# Designing a minibinder against an AsnC-type helix-turn-helix protein

The target is an HTH asnC-type domain-containing protein from Actinomycetes, and the binder is a 70-residue miniprotein.

Target sequence: MENGRLANTELADLVGLSPSPCLRRVRQLESSGVITGYHAAADPTAIGRGFHVLLHVEMAAQDKGTIEAFEAAVTELDEVVHCLRLFGQPDYLLWVAVPDLQTYERFYMAELTGLPGVARTNSQFTMKTIKSTPGLPIPSP

Starting binder: GSLSDEEAERFLERARAIAREIVAELGADPRKPFRYAREVLRRLGLDVRDPEYTYYAIVAAREVLEEAAR

This is the structural model for those sequences.
């Protein structure tokens, strides 16, 4: 998806429509649920998200209350851009994106040490991002 | 060990009362129940890393935030 208001004129050019008919068609797609939202993509380094850490988390227990407490806490952390609950080890994988190692250390001490139900963590720094997908691709048929 | 049903209910009532005070002070942000739960636990002198109290504090905070949204 292209940008918001400027994207309307770009979308009209792409589909060969004037801006008014394009707006009506966009609204039809939105009301039908085909378009669920809009995103801009930004360079991670330019927005202060260029230092990536894969944080492996092992939980002390797997009961519903512990899981819900941990997941509620972690979803509020803006520095955690993805959080996955895994089968096997580790229990969770967190993708943390911050400007640098010093910022990661401060974030770790301020926020990650206070997460409920955590038994162990292991911080794994990324060497290089080879591929990333800003949105889910639309599947063929 | 674990809280009995009675202990959990008493805790939830206290946690809700404190959560209402926090919402009055900070405003309601229903996307961040843990923010409120953490402050509830801090005011009670409880460790946020303890998942049982934290779970109940989150339950209480969600309820209070839902009330504020109505």
């Amino acid at each position: 998806m292209e940008n918001g208001r400027l994207a309307n004129t770009e979308l009209a050019d792409l589909v060969g429509l004037s801006p008014s008919p394009c707006l009506r068609r966009v609204r039809q797609l939105e009301s039908s649920g085909v378009i669920t939202g809009y995103h801009a993509a930004a360079d991670p380094t330019a927005i202060g998200r260029g230092f990536h850490v894969l944080l492996h988390v092992e939980m002390a227990a797997q009961d519903k209350g512990t899981i819900e407490a941990f997941e509620a806490a972690v979803t509020e952390l803006d520095e955690v851009v993805h959080c996955l609950r895994l089968f096997g080890q580790p229990d969770y994988l967190l993708w943390v994106a911050v400007p640098d190692l010093q910022t990661y250390e401060r974030f770790y001490m301020a926020e990650l040490t206070g997460l409920p139900g955590v038994a162990r963590t292991n911080s794994q720094f990324t060497m290089k991002t080879i591929k990333s997908t800003p949105g889910l691709p639309i599947p063929s048929p | 060990g674990s809280l009995s049903d009675e202990e959990a209910e008493r805790f939830l009532e206290r946690a809700r009362a404190i959560a209402r005070e926090i919402v009055a002070e900070l405003g309601a942000d229903p996307r961040k129940p843990f923010r409120y739960a953490r402050e509830v636990l801090r005011r009670l002198g409880l460790d946020v890393r303890d998942p049982e109290y934290t779970y109940y504090a989150i339950v209480a905070a969600r309820e209070v935030l839902e009330e504020a949204a109505r």

All structures and outcomes here are computed, not measured.

The site comprises two stretches of the target. One is a helix bearing G65, T66, E68, A69, A72, A73 and E76, followed by loop residue D78. The other runs from helical A110 and E111 into the loop T113 to G117. The binder faces them with helices 2 and 3 and nearby loops. Each design is made from the running best and compared with it.

## Design 1: R31K/R49L/P51Q/I58L

Binder loop residue R31 grazes target E76, while R49 lies against target T113 and G114 and shares a backbone hydrogen bond with G117. In helix 3, P51 touches target T66 and G117, and I58 covers target A69 and A72.

The substitutions yield a binder predicted to grip far less firmly, and are dropped. No reliable pose emerges, and no single change can be blamed.

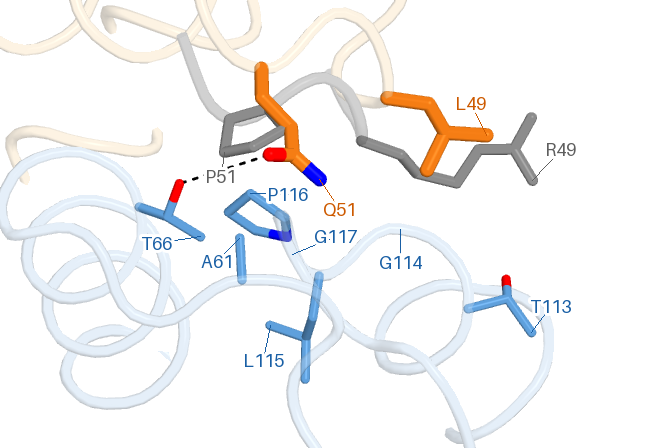
P51Q and R49L near target T66 and T113 to G117, with old side chains gray, new ones orange and target residues blue. The close-ups each come from a single predicted structure, whose polar contacts are dashed; only those that persist from model to model count as bonds in the text.

## Design 2: R49K/P51S/Y55H/I58Y

Binder R49 and P51, beside the target loop, change along with I58, over target A69 and A72, and Y55, against target G65 and E68.

In the model, this mutant looks like a large step backward. It has no dependable placement, so contacts cannot explain the loss.

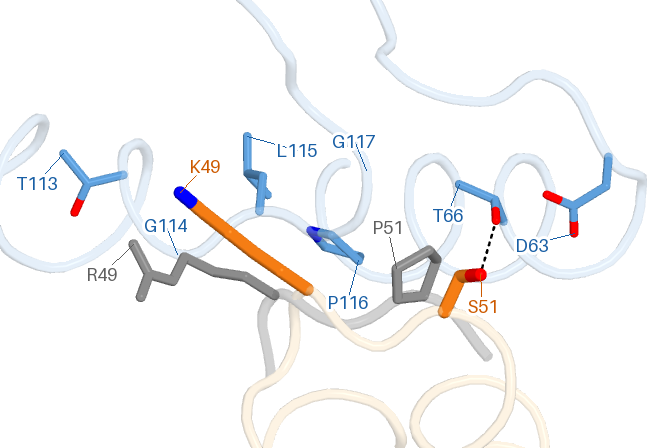
P51S and R49K near target T66 and T113 to G117.

## Design 3: K32Y/R38H

Binder loop residue K32 rests on target E76, and R38, in helix 2, forms a salt bridge with target E111.

For predicted binding, the pair is detrimental. The pose is uncertain, but removing two positive charges opposite glutamates plausibly costs electrostatic attraction.

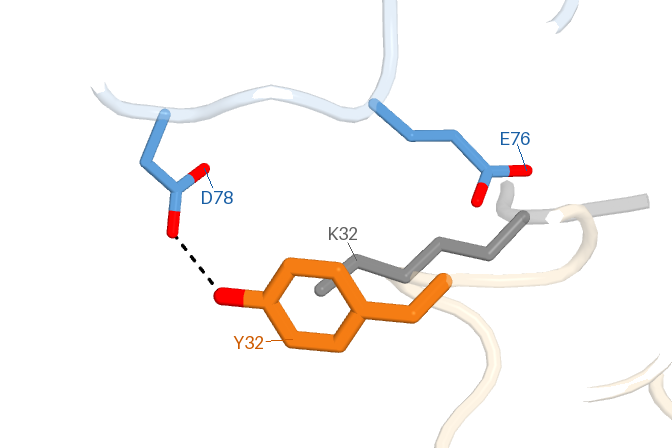
K32Y beside target E76 and D78.

## Design 4: I58M

Binder I58, which covers target A69 and A72, becomes methionine.

The computed verdict is a large loss, with no trustworthy pose. A longer, more flexible side chain may fit the shallow alanine surface less well than a compact, branched one.

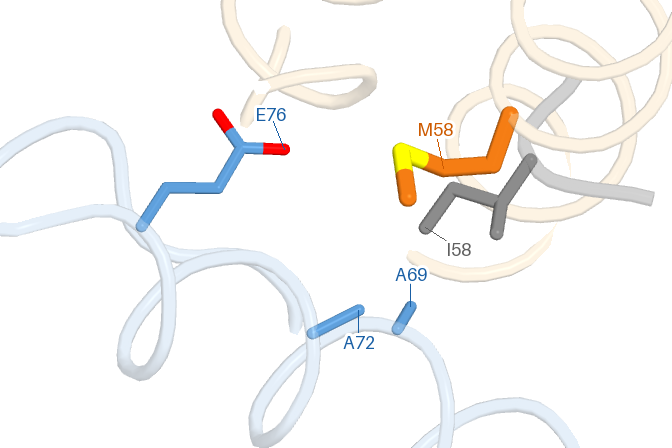
I58M near target A69, A72 and E76.

## Design 5: R38H

Binder R38, the salt-bridge partner of target E111, now changes alone.

The predicted outcome for target engagement is a large loss, and the binder cannot be placed reliably. Histidine is shorter and mostly uncharged, so it probably cannot sustain the bridge. The milder loss in design 3 suggests that K32Y partly offsets this cost rather than adding to it.

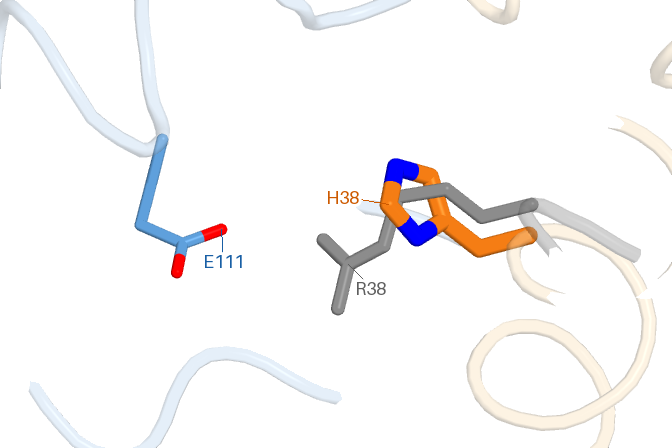
R38H opposite target E111.

## Design 6: Y55W

Binder Y55, whose ring lies against target G65 and E68, becomes tryptophan.

The Y55W form is predicted to grip less tightly. W55 touches target E68 and A69 but leaves G65, while binder K32 gains a salt bridge with target D78. Glycine exposes flat backbone for a ring to cover, and the bulkier indole may fit that patch poorly.

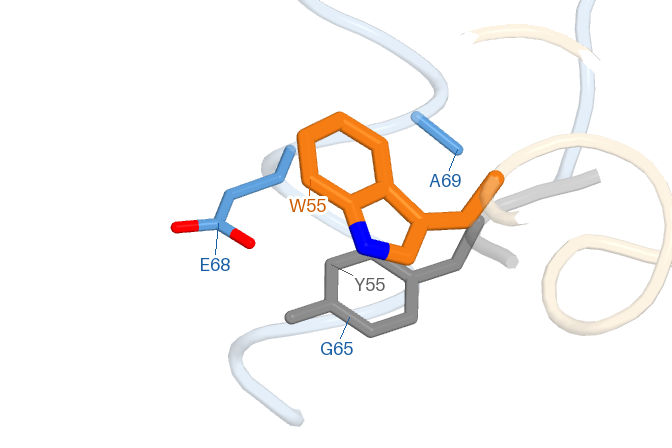
Y55W near target G65, E68 and A69.

## Design 7: V48P/I58V

Binder loop residue V48 contacts target G114, and I58 spans target A69 and A72.

The pair yields a binder predicted to grip more firmly, which becomes the running best. P48 only brushes target G114 and P116, and V58 keeps just A72. Reduced contact does not explain the gain. Proline may stiffen the loop in a useful shape, but neither substitution is tested alone.

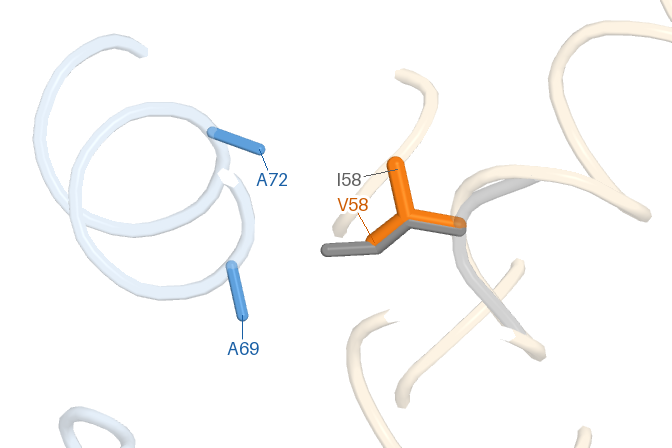
I58V beside target A69 and A72.

## Design 8: F34Y

Binder F34, in helix 2, sits against target A73 and E76, and its backbone hydrogen-bonds to E76. Tyrosine adds a hydroxyl.

The mutant looks like an improvement in the model and is carried forward. Y34 retains those contacts and also reaches target A72. No new hydrogen bond appears, so the benefit may come from covering more of the helix.

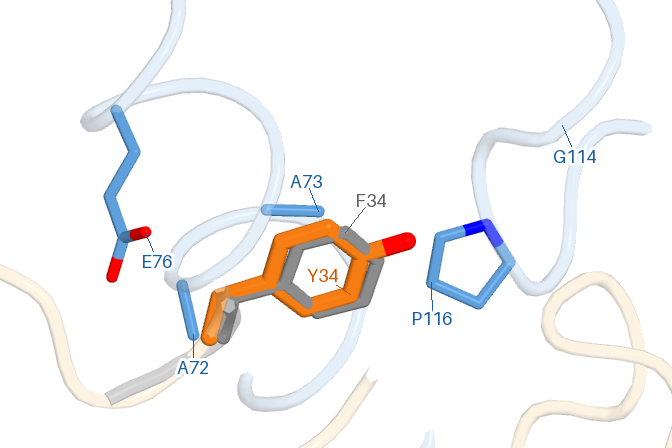
F34Y among target A72, A73, E76, G114 and P116.

## Design 9: R38A/T54F

Binder R38 now hydrogen-bonds to the backbone of target A110 as well as pairing with E111. T54, in helix 3, touches target A69 and P116.

For predicted binding, the pair is strongly detrimental, leaving no convincing pose. Alanine cannot make arginine's polar contacts, and phenylalanine may crowd the interface. Either could be responsible.

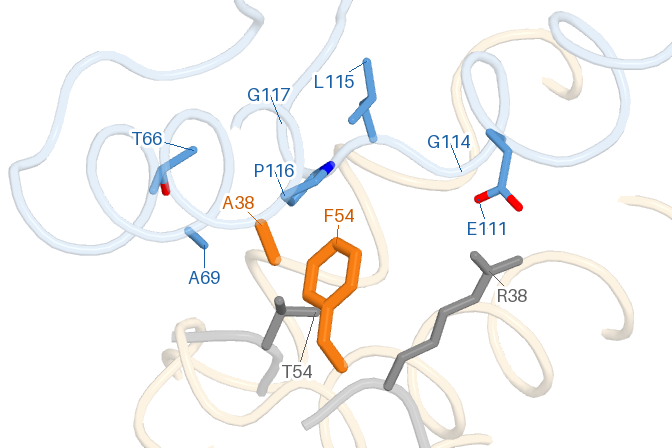
T54F and R38A with target A69, E111, P116 and neighbors.

## Design 10: K32N/Y34M

Binder K32 and Y34 both touch target E76, and the ring also covers A72 and A73.

The computed verdict is a large loss, and the binding geometry is unresolved. Losing the flat ring is a plausible cause, though the missing charge may contribute.

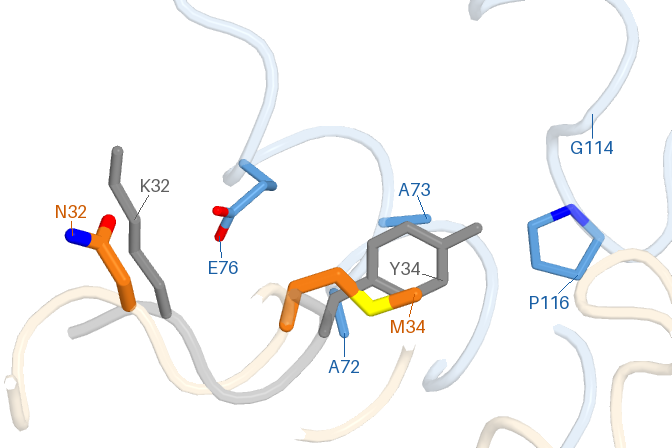
Y34M and K32N near target A72, A73, E76 and P116.

## Design 11: Y55S

Binder Y55, against target G65 and E68, shrinks to serine.

The predicted result for engagement is a large loss. S55 only skims target G65 and A69, apparently too short to replace the surface the ring buries.

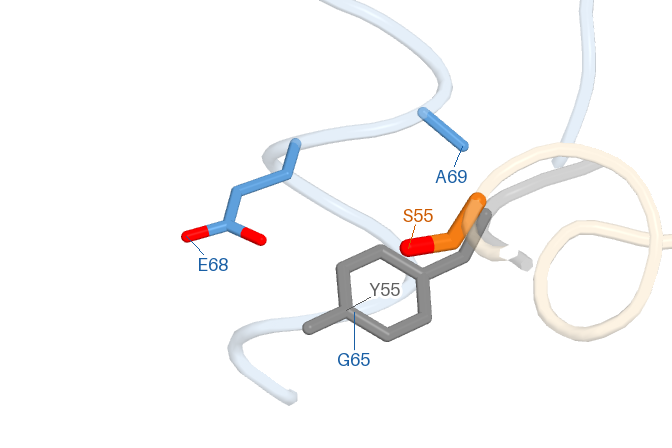
Y55S near target G65, E68 and A69.

## Design 12: P51S

Binder P51, which meets target T66 and G117, changes alone to serine.

This form is expected to grip about as tightly, so the running best stays. S51 hydrogen-bonds to target T66 and rests against T66 and P116. The new bond may balance the loss of proline's rigidity and its G117 contact.

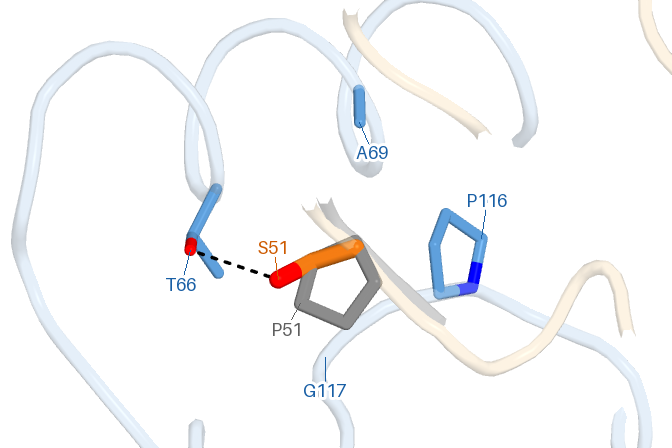
P51S near target T66, A69, P116 and G117.

## Design 13: R31V

Binder R31, in marginal contact with target E76, becomes valine.

The resulting binder is predicted to hold about as firmly and is not kept. V31 is equally peripheral, which probably explains the tolerance. Binder R49 loses its contact with target T113 at no evident cost.

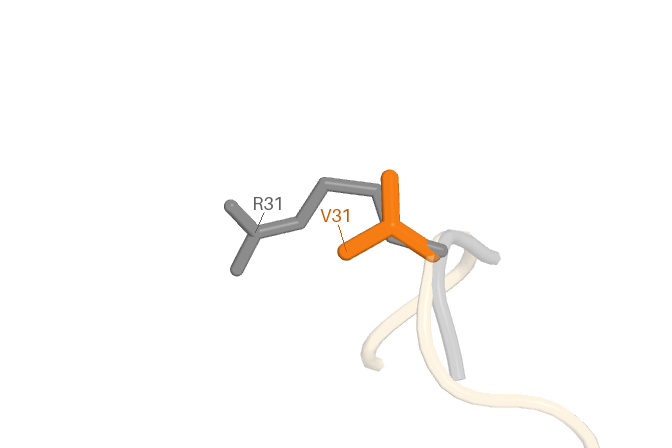
R31V, with no target residue close enough to draw.

## Design 14: Y34W/P51G

Binder Y34 covers target A72, A73 and E76, while P51 meets target T66 and G117.

The modelled mutant looks like a major step backward and lacks a reliable pose. Tryptophan may be too bulky, or glycine may loosen helix 3.

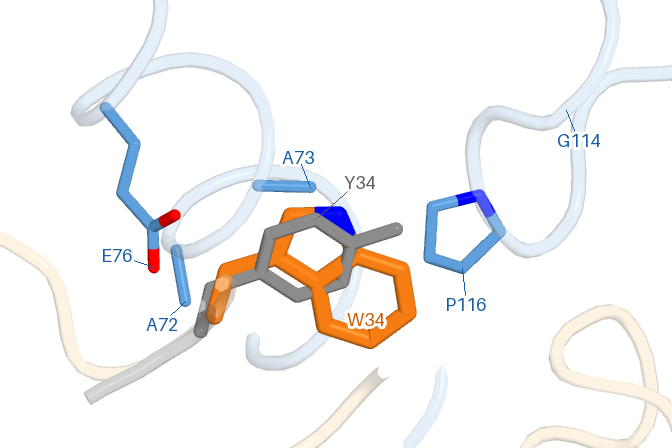
Y34W among target A72, A73, E76, G114 and P116.

## Design 15: S2H/P51S/T54A/V58I

Binder S2 has no consistent target contact. In helix 3, P51 touches target T66 and G117, T54 touches target A69 and P116, and V58 touches target A72.

For predicted binding, the combination is beneficial, and it becomes the running best. H2 makes no lasting contact. S51 hydrogen-bonds to target T66 and meets P116, A54 keeps only P116, and the restored I58 regains A69. Binder Y34 trades target A72 for P116.

A smaller residue at 54 may let its neighbors settle around the target's proline. Credit remains shared, however, and P51S alone was neutral.

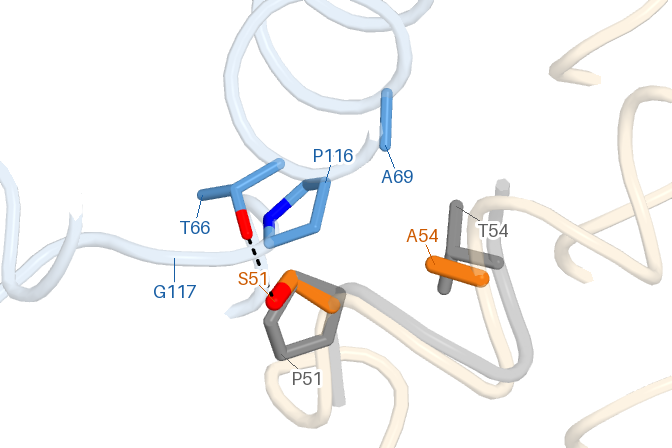
P51S and T54A near target T66, A69, P116 and G117.

## Design 16: Y34Q/Y55F

Binder Y34 now lies against target A73, E76 and P116, and Y55 against target G65 and E68.

The computed verdict is a large loss, without a dependable pose. Removing the ring at 34 is the more drastic chemical change, but the missing hydroxyl at 55 could also matter.

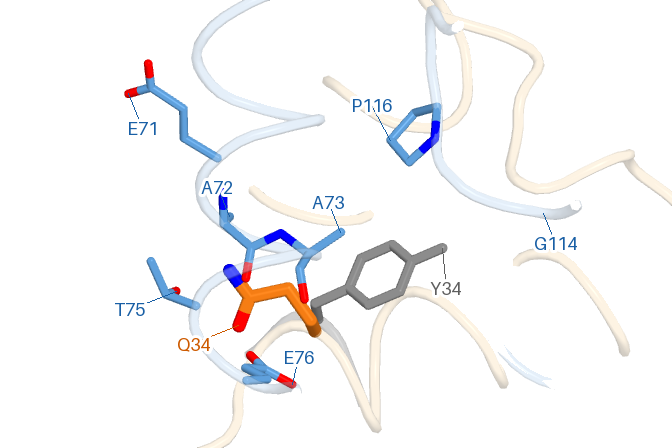
Y34Q laid onto the earlier design's pose, near target A72, A73, E76 and P116.

## Design 17: Y34H/R49P

Binder Y34, on target A73, E76 and P116, changes together with R49, whose backbone bonds to target G117.

The predicted outcome for engagement is a large loss, and the placement is uncertain. Histidine offers a smaller, more polar ring. Proline lacks an amide hydrogen and restricts the backbone, which could disrupt the loop pairing.

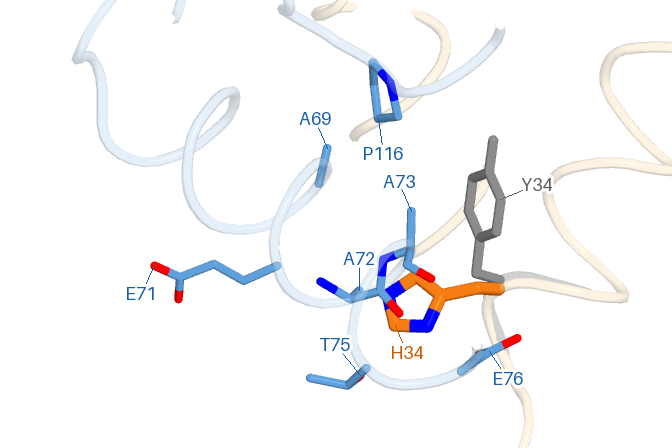
Y34H laid onto the earlier design's pose, near target A72, A73, E76 and P116.

## Design 18: R38L

Binder R38, bonded to target E111 and the A110 backbone, becomes leucine.

The R38L form is predicted to grip less tightly. L38 makes no persistent target contact. As with histidine, the likely problem is the loss of both reach and charge.

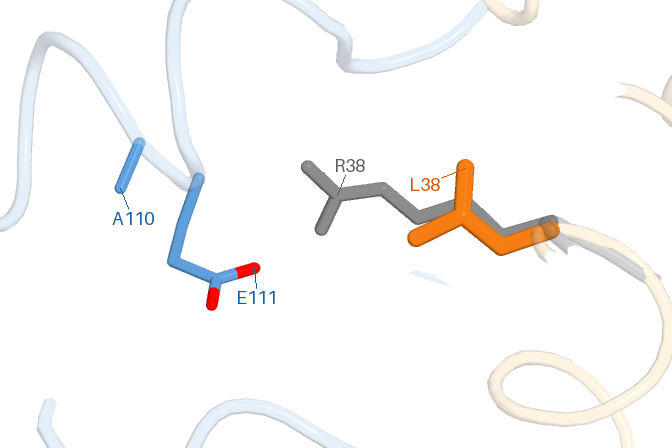
R38L opposite target A110 and E111.

## Design 19: Y34F

Binder Y34, against target A73, E76 and P116, returns to phenylalanine.

This yields a binder predicted to grip far less firmly. F34 keeps the same contacts, so they do not explain the loss. Elsewhere, binder R38 loses its bond to the target A110 backbone, and K32 gains a salt bridge with target D78. The hydroxyl may therefore influence how the whole binder sits.

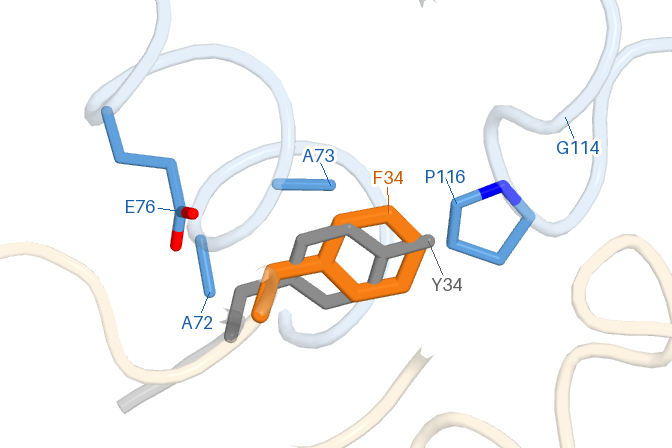
Y34F among target A72, A73, E76, G114 and P116.

## The final design

The best overall is design 15, predicted to bind far better than the start, with a confidently modelled interface. It carries S2H/F34Y/V48P/P51S/T54A, and position 58 is back to isoleucine.

Final binder: GHLSDEEAERFLERARAIAREIVAELGADPRKPYRYAREVLRRLGLDPRDSEYAYYAIVAAREVLEEAAR

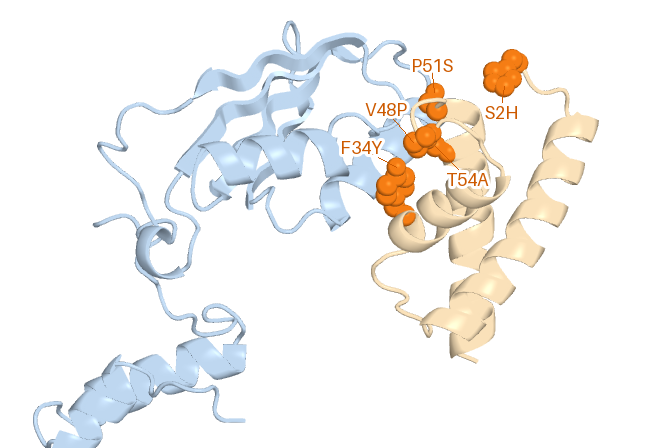
The final complex, with the target pale blue, the binder pale orange and side chains that differ from the start as orange spheres.

## What this target wants from a binder

The predictions favor tyrosine at binder position 34, over target A73, E76 and P116, where it beats phenylalanine in both backgrounds tested. Every other replacement there loses, though always alongside another substitution. Tyrosine is also preferred to tryptophan or serine at 55, over target G65 and E68.

Around the target's alanines and P116, the predictions favor compact binder side chains: isoleucine or valine at 58, a small residue at 54, and serine or proline at 51. Alanine at 54 and proline at 48 are supported only as parts of combinations.

The favored polar anchor is binder R38, reaching target E111 and the A110 backbone. The best model also retains backbone hydrogen bonds from binder 34 and 35 to target E76, and from binder 49 to target G117. Peripheral position 31 tolerates valine.

The predictions argue against methionine at 58 and shorter, uncharged residues at 38. They also caution against trusting an added contact on its own, since both designs that gain a salt bridge to target D78 fare worse overall.